The target is thioredoxin from Sporolactobacillus: MKAIESVEEFQKVISGPKTVIIKFETTWCPDCKRLNMYVDDIVKDFKFEWFSADRDKFPDLGKDYQVLGIPSLLAFKNGKKTAHLRADDQSPEEIRDYLKTIDA

The starting binder is a 126-residue nanobody: QVQLQESGGGLVMTGGSLRLSCAVSGRTSKVKVVAWFRQAPGKEREFVSGMSLKYGETYSADSVKDRFTISRDKTKNTVYLQMNSLKPEDTAVYYCAAESLNIVDELPRPDLYKYWGQGTQVTVSS

A model of the two together, with the target as the first chain:
Amino acid sequence: MKAIESVEEFQKVISGPKTVIIKFETTWCPDCKRLNMYVDDIVKDFKFEWFSADRDKFPDLGKDYQVLGIPSLLAFKNGKKTAHLRADDQSPEEIRDYLKTIDA
Amino acid sequence: QVQLQESGGGLVMTGGSLRLSCAVSGRTSKVKVVAWFRQAPGKEREFVSGMSLKYGETYSADSVKDRFTISRDKTKNTVYLQMNSLKPEDTAVYYCAAESLNIVDELPRPDLYKYWGQGTQVTVSS
Repeated sequence: MKAIESVEEFQKVISGPKTVIIKFETTWCPDCKRLNMYVDDIVKDFKFEWFSADRDKFPDLGKDYQVLGIPSLLAFKNGKKTAHLRADDQSPEEIRDYLKTIDA
Repeated sequence: QVQLQESGGGLVMTGGSLRLSCAVSGRTSKVKVVAWFRQAPGKEREFVSGMSLKYGETYSADSVKDRFTISRDKTKNTVYLQMNSLKPEDTAVYYCAAESLNIVDELPRPDLYKYWGQGTQVTVSS
């Protein structure tokens, strides 16, 4: 999963006509590490583009999109947030259910 | 597989208080958020207050945030709405809603809640 390296890159990837999933996380977060144990299997099953964003590196992105907990899975299409899940207490099956509700 | 039952509604005078209860039953361990909504005659459902059950984070609509408090009794699987300083414009049917997805950052969106109670009437007289 490619990591966002700048705010400009973030704005570019969320602006496209296809849905992008942004995984907000930090390197120290135990719940983020637990998600990362299985997220790649989930990514393979969906046709979204996926990026990670470090909330400590980009605190203004976290504030702008109300990312108050981590990990969080936000969906974007045409520059607008279309879905928002706080994923710290979700099973793999629940995360798949969330993703099924999101338009590509 | 999750059932919600509201209670505690009734008739109260302006300035009075009520406490609503939402009893959560069924597969309660799957519930991540609970929220209160209300609907006055001829109006759309509106968000009142909601919370994350795991961390206890809460959010209330601006119109009620200084008067209403959402809380939880973990031992009884019950969520409460303490309503103080009631006004006639608070008159509505109050619904509790629950969801298994952790939508705590989108609590005001009624379309995201899978489980709903049947509602309890609150009437505030002048």

The site on the target combines a strand running from Lys81 to Arg86, the loop residues Gln66, Asp88, Asp89 and Gln90, and a helix face made of Glu94, Asp97, Tyr98 and Thr101. Numbering is sequential along each chain rather than by an antibody scheme, and CDR1 to CDR3 are the nanobody's three binding loops. All structures and binding outcomes here are computed, not measured.

Each trial modifies the working design, meaning the best sequence so far, and is compared with it. At first that is the starting nanobody, which cannot be placed on the target with confidence.

Trial 1: What does L101P do in the binder's CDR3?

Prediction: The variant is a poorer predicted binder. Proline restricts the backbone and removes a hydrogen bond donor, but neither version has a reliable placement, so contacts cannot explain the result.

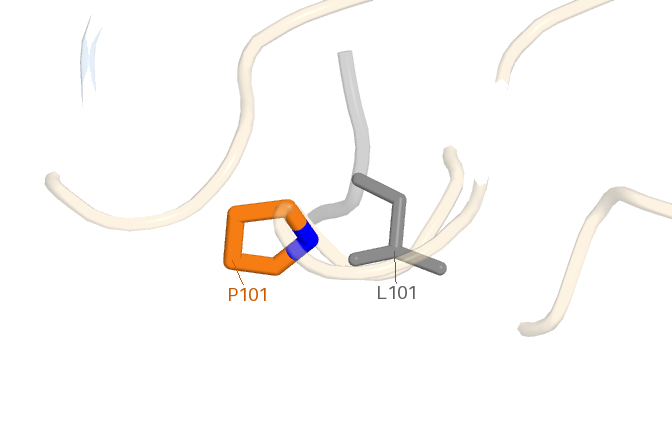
L101P, with the old binder laid onto the new pose and no target residue near enough to draw; close-ups show old side chains in gray, new ones in orange and target residues in blue. Throughout, dashed lines are the polar contacts of just the one model drawn; the text goes by what most predictions agree on, which may be fewer bonds.

Trial 2: How does N102D, one position along, fare?

Prediction: Predicted binding is weaker. The substitution adds a negative charge with little change in shape. The binding mode remains uncertain, so what that charge faces is unknown.

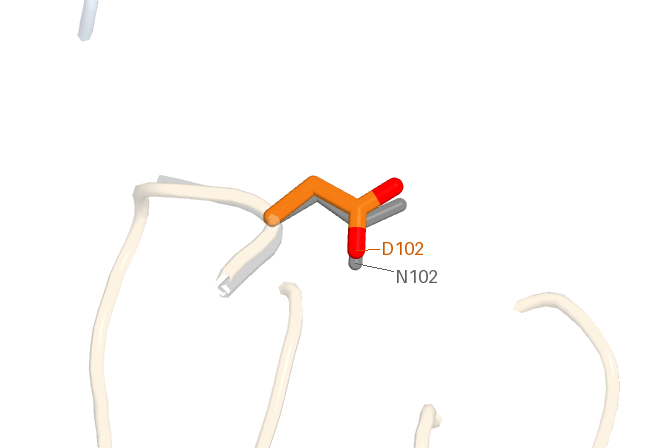
N102D, with the old binder laid onto the new pose and no target residue in range.

Trial 3: What about L101I in the same loop?

Prediction: This substitution is predicted to be deleterious. Isoleucine stays hydrophobic but branches closer to the backbone. Again there is no dependable interface to interpret, and the starting sequence stays.

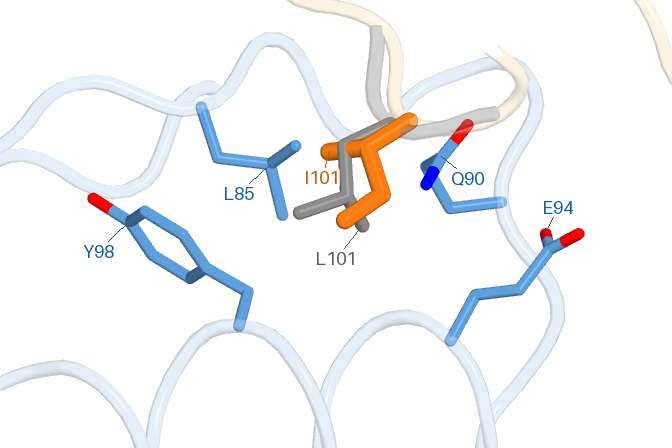
L101I beside target Leu85, Gln90, Glu94 and Tyr98.

Trial 4: What happens with S29F in CDR1?

Prediction: The variant is a better predicted binder and becomes the working design. The nanobody now takes a well-defined position, with CDR3 along the target strand. Phe29 itself makes no consistent contact with the target, so the benefit may be indirect, perhaps from its large ring helping to organize the binder's loops.

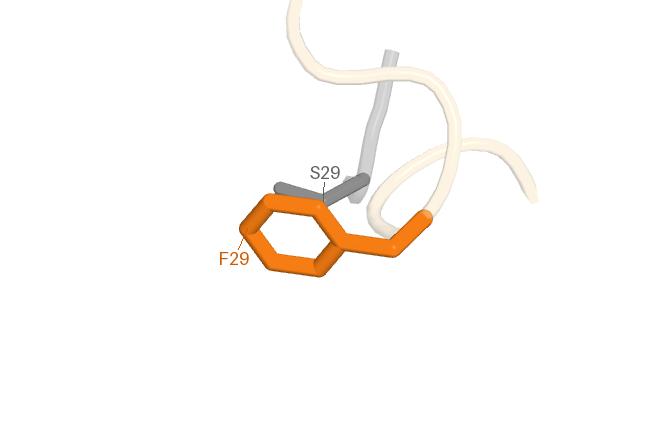
S29F, with no target residue close enough to show.

Trial 5: How does K54R+I103L+V104I, spanning CDR2 and CDR3, compare?

Prediction: Predicted binding is far weaker. In the working design, binder Lys54 forms a salt bridge with target Asp88, and Ile103 rests against target Tyr98. Binder Val104 makes a backbone-to-backbone hydrogen bond with target His84 and sits against His84 and Arg86. Each substitution is conservative, yet together they leave no reliable placement, and none can be blamed alone.

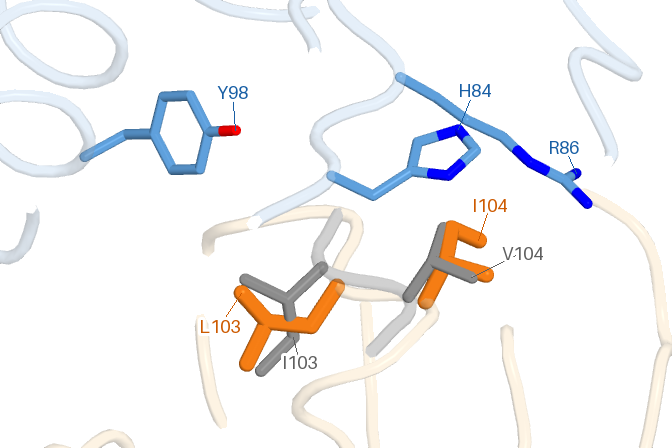
V104I and I103L with target His84, Arg86 and Tyr98.

Trial 6: What does V104E do by itself?

Prediction: It is predicted to be strongly deleterious, and the binding mode becomes uncertain. Valine is compact and favors an extended backbone, which suits its pairing with target His84. Glutamate might seem a natural partner for target Arg86, but shape and strand geometry probably matter more here than charge.

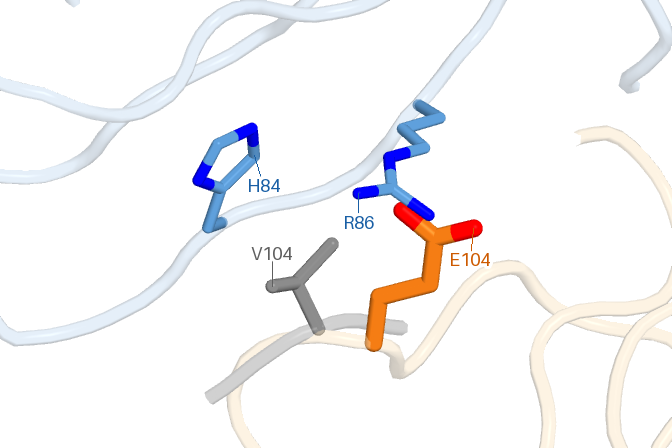
V104E laid onto the earlier design's pose, next to target His84 and Arg86.

Trial 7: What follows from E57F+N102M+D105E in CDR2 and CDR3?

Prediction: This is expected to be a much weaker binder, and it has no settled position. Beforehand, binder Glu57 and Asp105 form salt bridges with target Arg86 and Lys81 respectively, while Asn102 hydrogen bonds through its backbone to target Arg86 and Gln90. Phenylalanine cannot make the first bridge and glutamate changes the reach of the second, though the three effects are not separated.

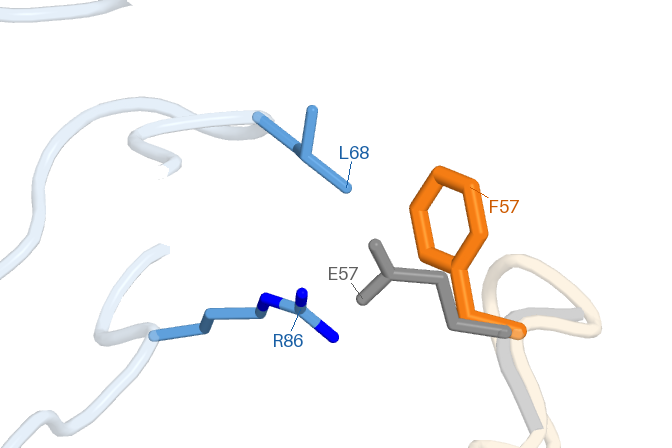
E57F laid onto the earlier design's pose, with target Leu68 and Arg86.

Trial 8: How does CDR3 respond to S100L?

Prediction: The result is a far poorer predicted binder. The backbone of binder Ser100 hydrogen bonds to target Gln90. Leucine could in principle do the same, but the complex is no longer well defined, suggesting that a bulky hydrophobic side chain fits badly in this polar spot.

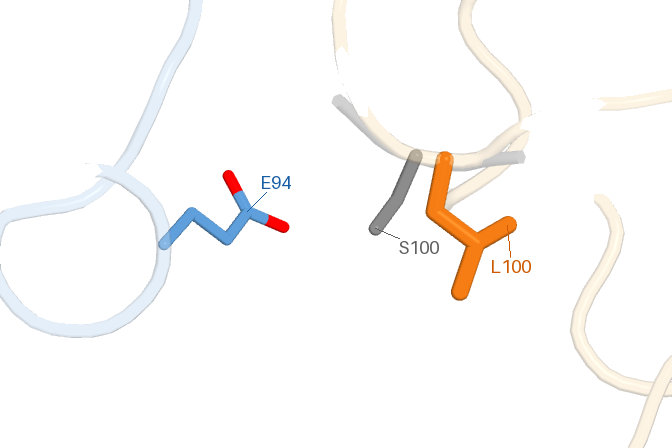
S100L near target Glu94.

Trial 9: What is the effect of N102D+D105N+E106D, all in CDR3?

Prediction: Predicted binding is much weaker, with no trustworthy placement. The substitutions add charge where binder Asn102 lies against target Arg86, remove the charge that pairs with target Lys81, and shorten the side chain touching target Ala83. Net charge is unchanged, which suggests that the position and reach of each group matter.

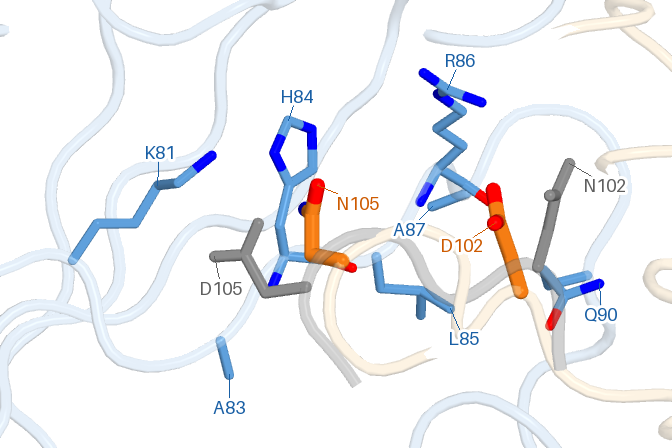
N102D and D105N laid onto the earlier design's pose, with target residues including Lys81, His84, Arg86 and Gln90.

Trial 10: What comes of K32R+S52P+N102A, one substitution in each CDR?

Prediction: The set is predicted to be highly deleterious. In the working design, binder Lys32 leans on target Asp89, Ser52 grazes target Arg86, and Asn102 pairs with that arginine's backbone. The variant cannot be positioned reliably. Proline may distort CDR2 and alanine offers less surface, but the cause is unresolved.

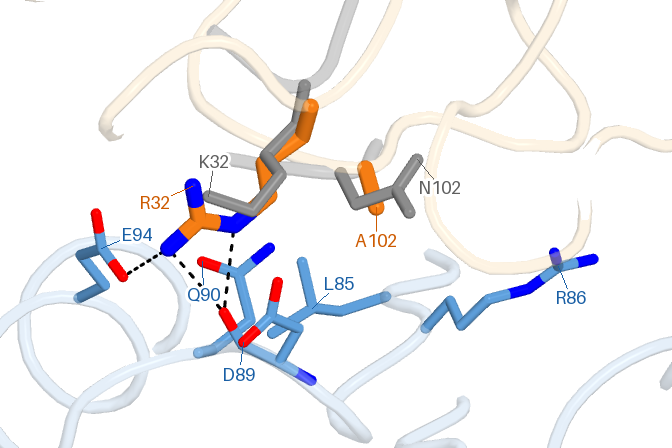
N102A and K32R with target Leu85, Arg86, Asp89, Gln90 and Glu94.

Trial 11: What does E99T do near the start of CDR3?

Prediction: Predicted binding is far stronger, and E99T joins S29F in the working design. Neither the old nor the new residue steadily touches the target. Elsewhere, binder Glu106 gains contact with target Tyr98, while binder Tyr55 loses a hydrogen bond to target Asp88. These shifts hardly explain so large a gain. A smaller, uncharged residue may help CDR3 adopt its bound shape.

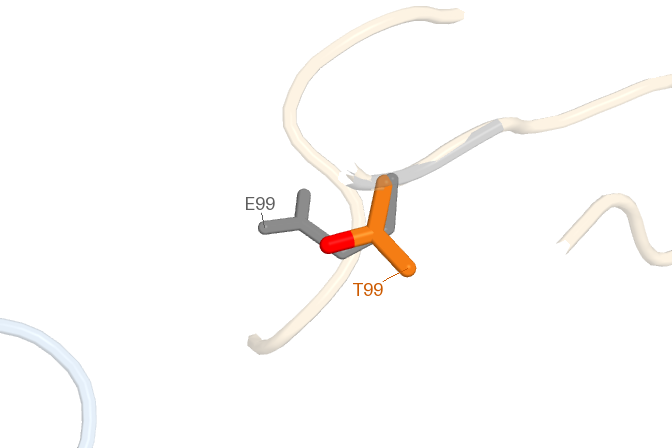
E99T, with no target residue near enough to draw.

Trial 12: How does V33I+I103V+D111I, in CDR1 and CDR3, turn out?

Prediction: This is expected to be a stronger binder, and all three substitutions are carried forward. Binder Ile33 has no steady target contact, and Val103 keeps its predecessor's contact with target Tyr98. Ile111 now rests on target Thr101, whereas aspartate had no consistent partner. Binder Arg109 also gains a hydrogen bond to the Thr101 backbone, and Leu112 meets Tyr98. Fuller coverage of the helix is a plausible reason, although the credit belongs to the set.

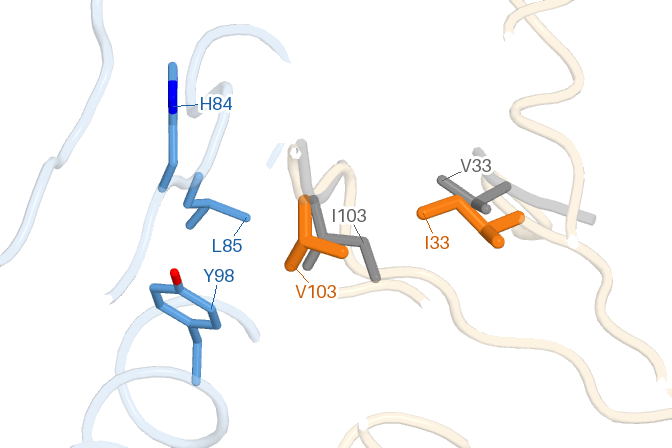
I103V and V33I with target His84, Leu85 and Tyr98.

Trial 13: What happens when V104I is made alone?

Prediction: The variant is a poorer predicted binder. Isoleucine keeps the backbone hydrogen bond to target His84 and the packing against His84 and Arg86, so no lost contact accounts for the drop. Its extra carbon may simply fit less comfortably.

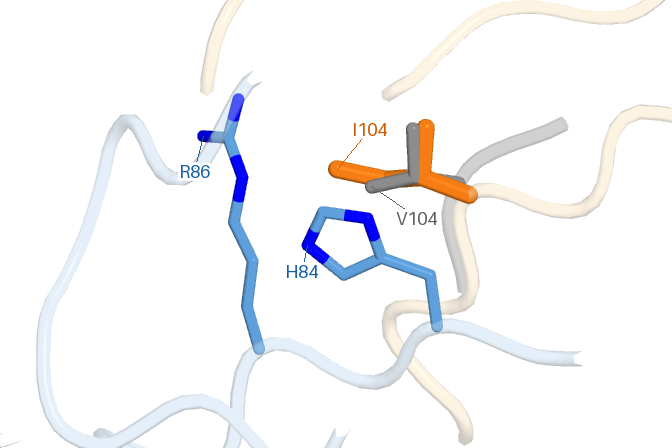
V104I against target His84 and Arg86.

Trial 14: What about Y55F in CDR2?

Prediction: It is predicted to be neutral, and the working design keeps tyrosine. Either ring lies against target Arg86. The hydroxyl appears dispensable, consistent with the hydrogen bond to target Asp88 having already disappeared in trial 11.

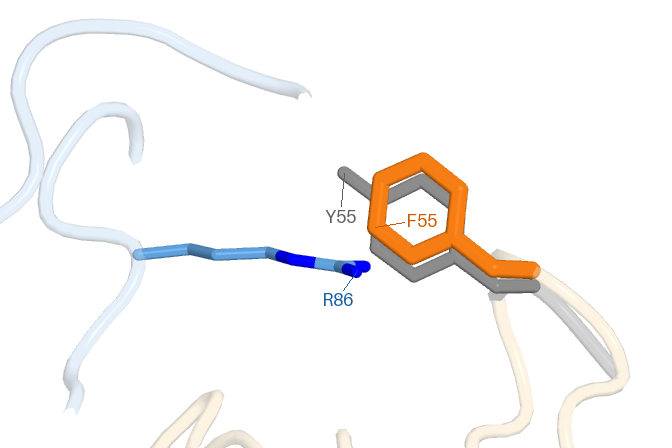
Y55F beside target Arg86.

Trial 15: How does D105Y in CDR3 fare?

Prediction: Predicted binding is weaker. Tyrosine hydrogen bonds to the backbone of target Lys81 and lies against Lys81 and His84, but it gives up aspartate's salt bridge to that lysine. The charge pair seems to be worth more than the new contacts.

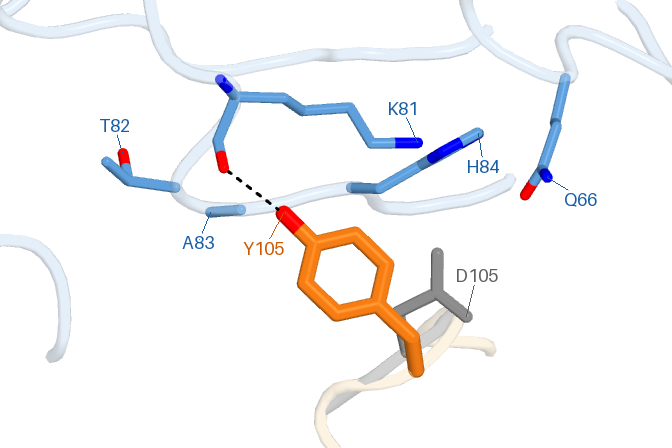
D105Y with target Gln66 and Lys81 through His84.

Trial 16: What does K32Y+S100G+N102P do across CDR1 and CDR3?

Prediction: It yields a much poorer predicted binder. Binder Lys32 by now has a salt bridge to target Asp89, whereas tyrosine only brushes Asp89 and Gln90. Glycine loses serine's hydrogen bond to target Glu94. Pro102 preserves the backbone pairing with target Arg86 but not the hydrogen bond to Gln90. New packing, including Pro102 and Leu101 against target Leu85, apparently cannot replace these polar links.

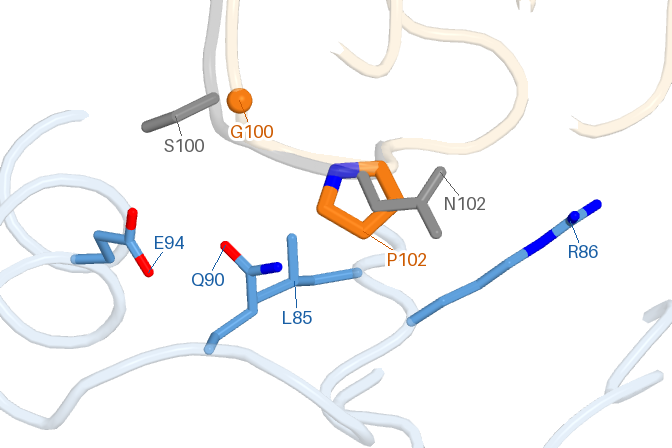
N102P and S100G with target Leu85, Arg86, Gln90 and Glu94.

Trial 17: What is the effect of L112P, late in CDR3?

Prediction: The substitution is predicted to be strongly deleterious. Leucine touches both Tyr98 and Thr101 on the target helix, while proline reaches only Thr101. Binder Glu106 also loses its hydrogen bond and packing with Tyr98, and Ile111 leaves Thr101. Proline probably reshapes this stretch of the loop, spreading the damage beyond one side chain.

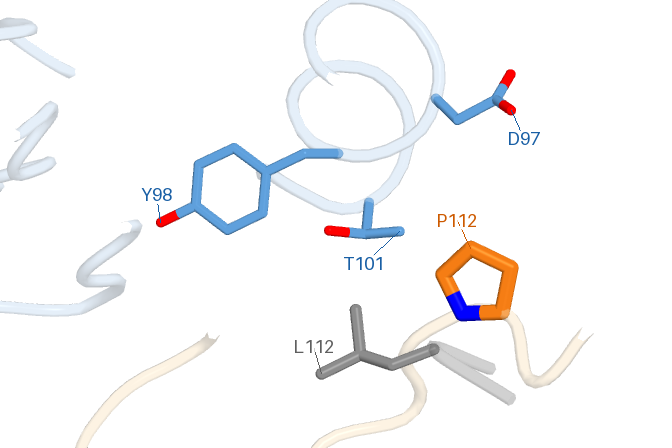
L112P facing target Asp97, Tyr98 and Thr101.

Trial 18: How does the CDR3 combination V104I+R109L+L112M compare?

Prediction: It is expected to be a weaker binder. Leu109 lacks arginine's hydrogen bonds to target Thr101, Met112 no longer meets target Tyr98, and binder Ile111 loses its helix contact. Binder Tyr55 does regain its hydrogen bond to target Asp88. Ile104 keeps valine's contacts but was unfavorable alone, so the helix losses need not be the whole explanation.

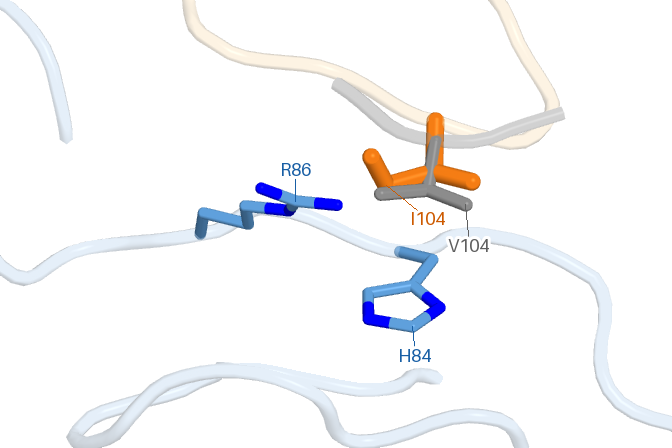
V104I with target His84 and Arg86.

Trial 19: What happens with L101V+R109S+I111N, also in CDR3?

Prediction: Predicted binding is far weaker. Binder Val101 still touches target Glu94 and Tyr98, but Ser109 and Asn111 both let go of target Thr101. Binder Glu106 disengages from Tyr98 and Lys32 loses packing against target Asp89, although Asn102 gains some against target Gln90. A looser hold on the helix is a likely cause, with no single substitution isolated.

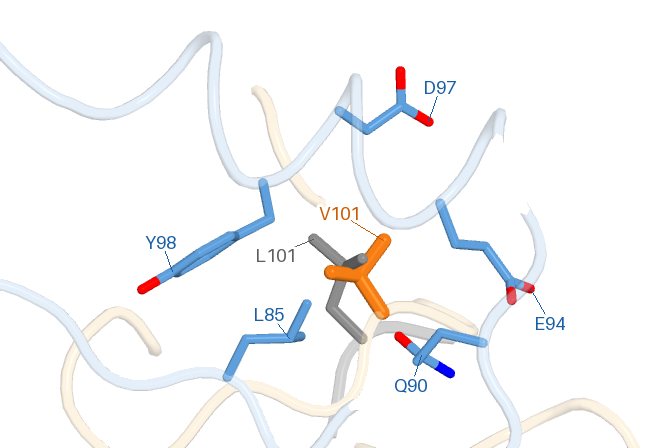
L101V among target Leu85, Gln90, Glu94, Asp97 and Tyr98.

The best design overall comes from trial 12 and carries S29F+V33I+E99T+I103V+D111I. It is a far better predicted binder than the start, with a confidently modelled interface.

Its sequence is: QVQLQESGGGLVMTGGSLRLSCAVSGRTFKVKIVAWFRQAPGKEREFVSGMSLKYGETYSADSVKDRFTISRDKTKNTVYLQMNSLKPEDTAVYYCAATSLNVVDELPRPILYKYWGQGTQVTVSS

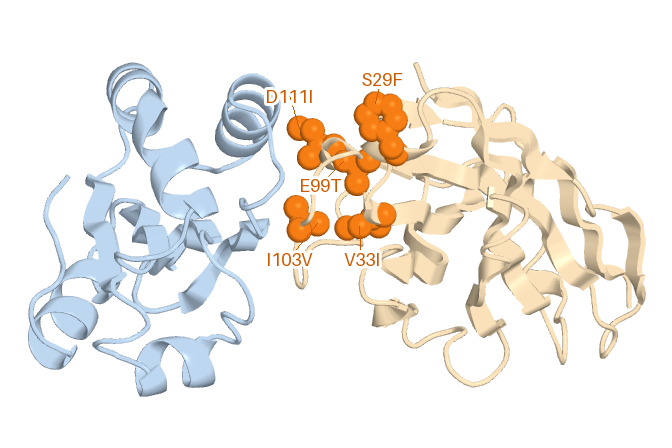
The whole final complex, with the target in pale blue, the binder in pale orange and side chains that differ from the start as orange spheres.

For this target, the predictions favor a CDR3 that pairs with the strand and also covers the helix. Binder Asn102 and Val104 supply the backbone pairing to target Arg86 and His84, with valine preferred over isoleucine or glutamate at 104. Hydrophobic binder residues at 101, 103, 111 and 112 cover target Tyr98 and Thr101. Hydrogen bonds from a small Ser100, from Glu106 and from Arg109 reach target Glu94, Tyr98 and Thr101 respectively.

Around this core, the favored design matches charges: binder Lys32, Lys54 and Lys114 meet target Asp89, Asp88 and Asp97, while binder Glu57 and Asp105 meet target Arg86 and Lys81. Either tyrosine or phenylalanine serves at binder position 55. Binder Phe29 and Thr99 improve predicted binding without steady target contact, so supporting positions deserve attention too.

The predictions argue against leucine at binder position 100, proline at 112, and trading salt bridges for extra packing. They also call for care with conservative substitutions in CDR3, where a single added carbon can weaken predicted binding.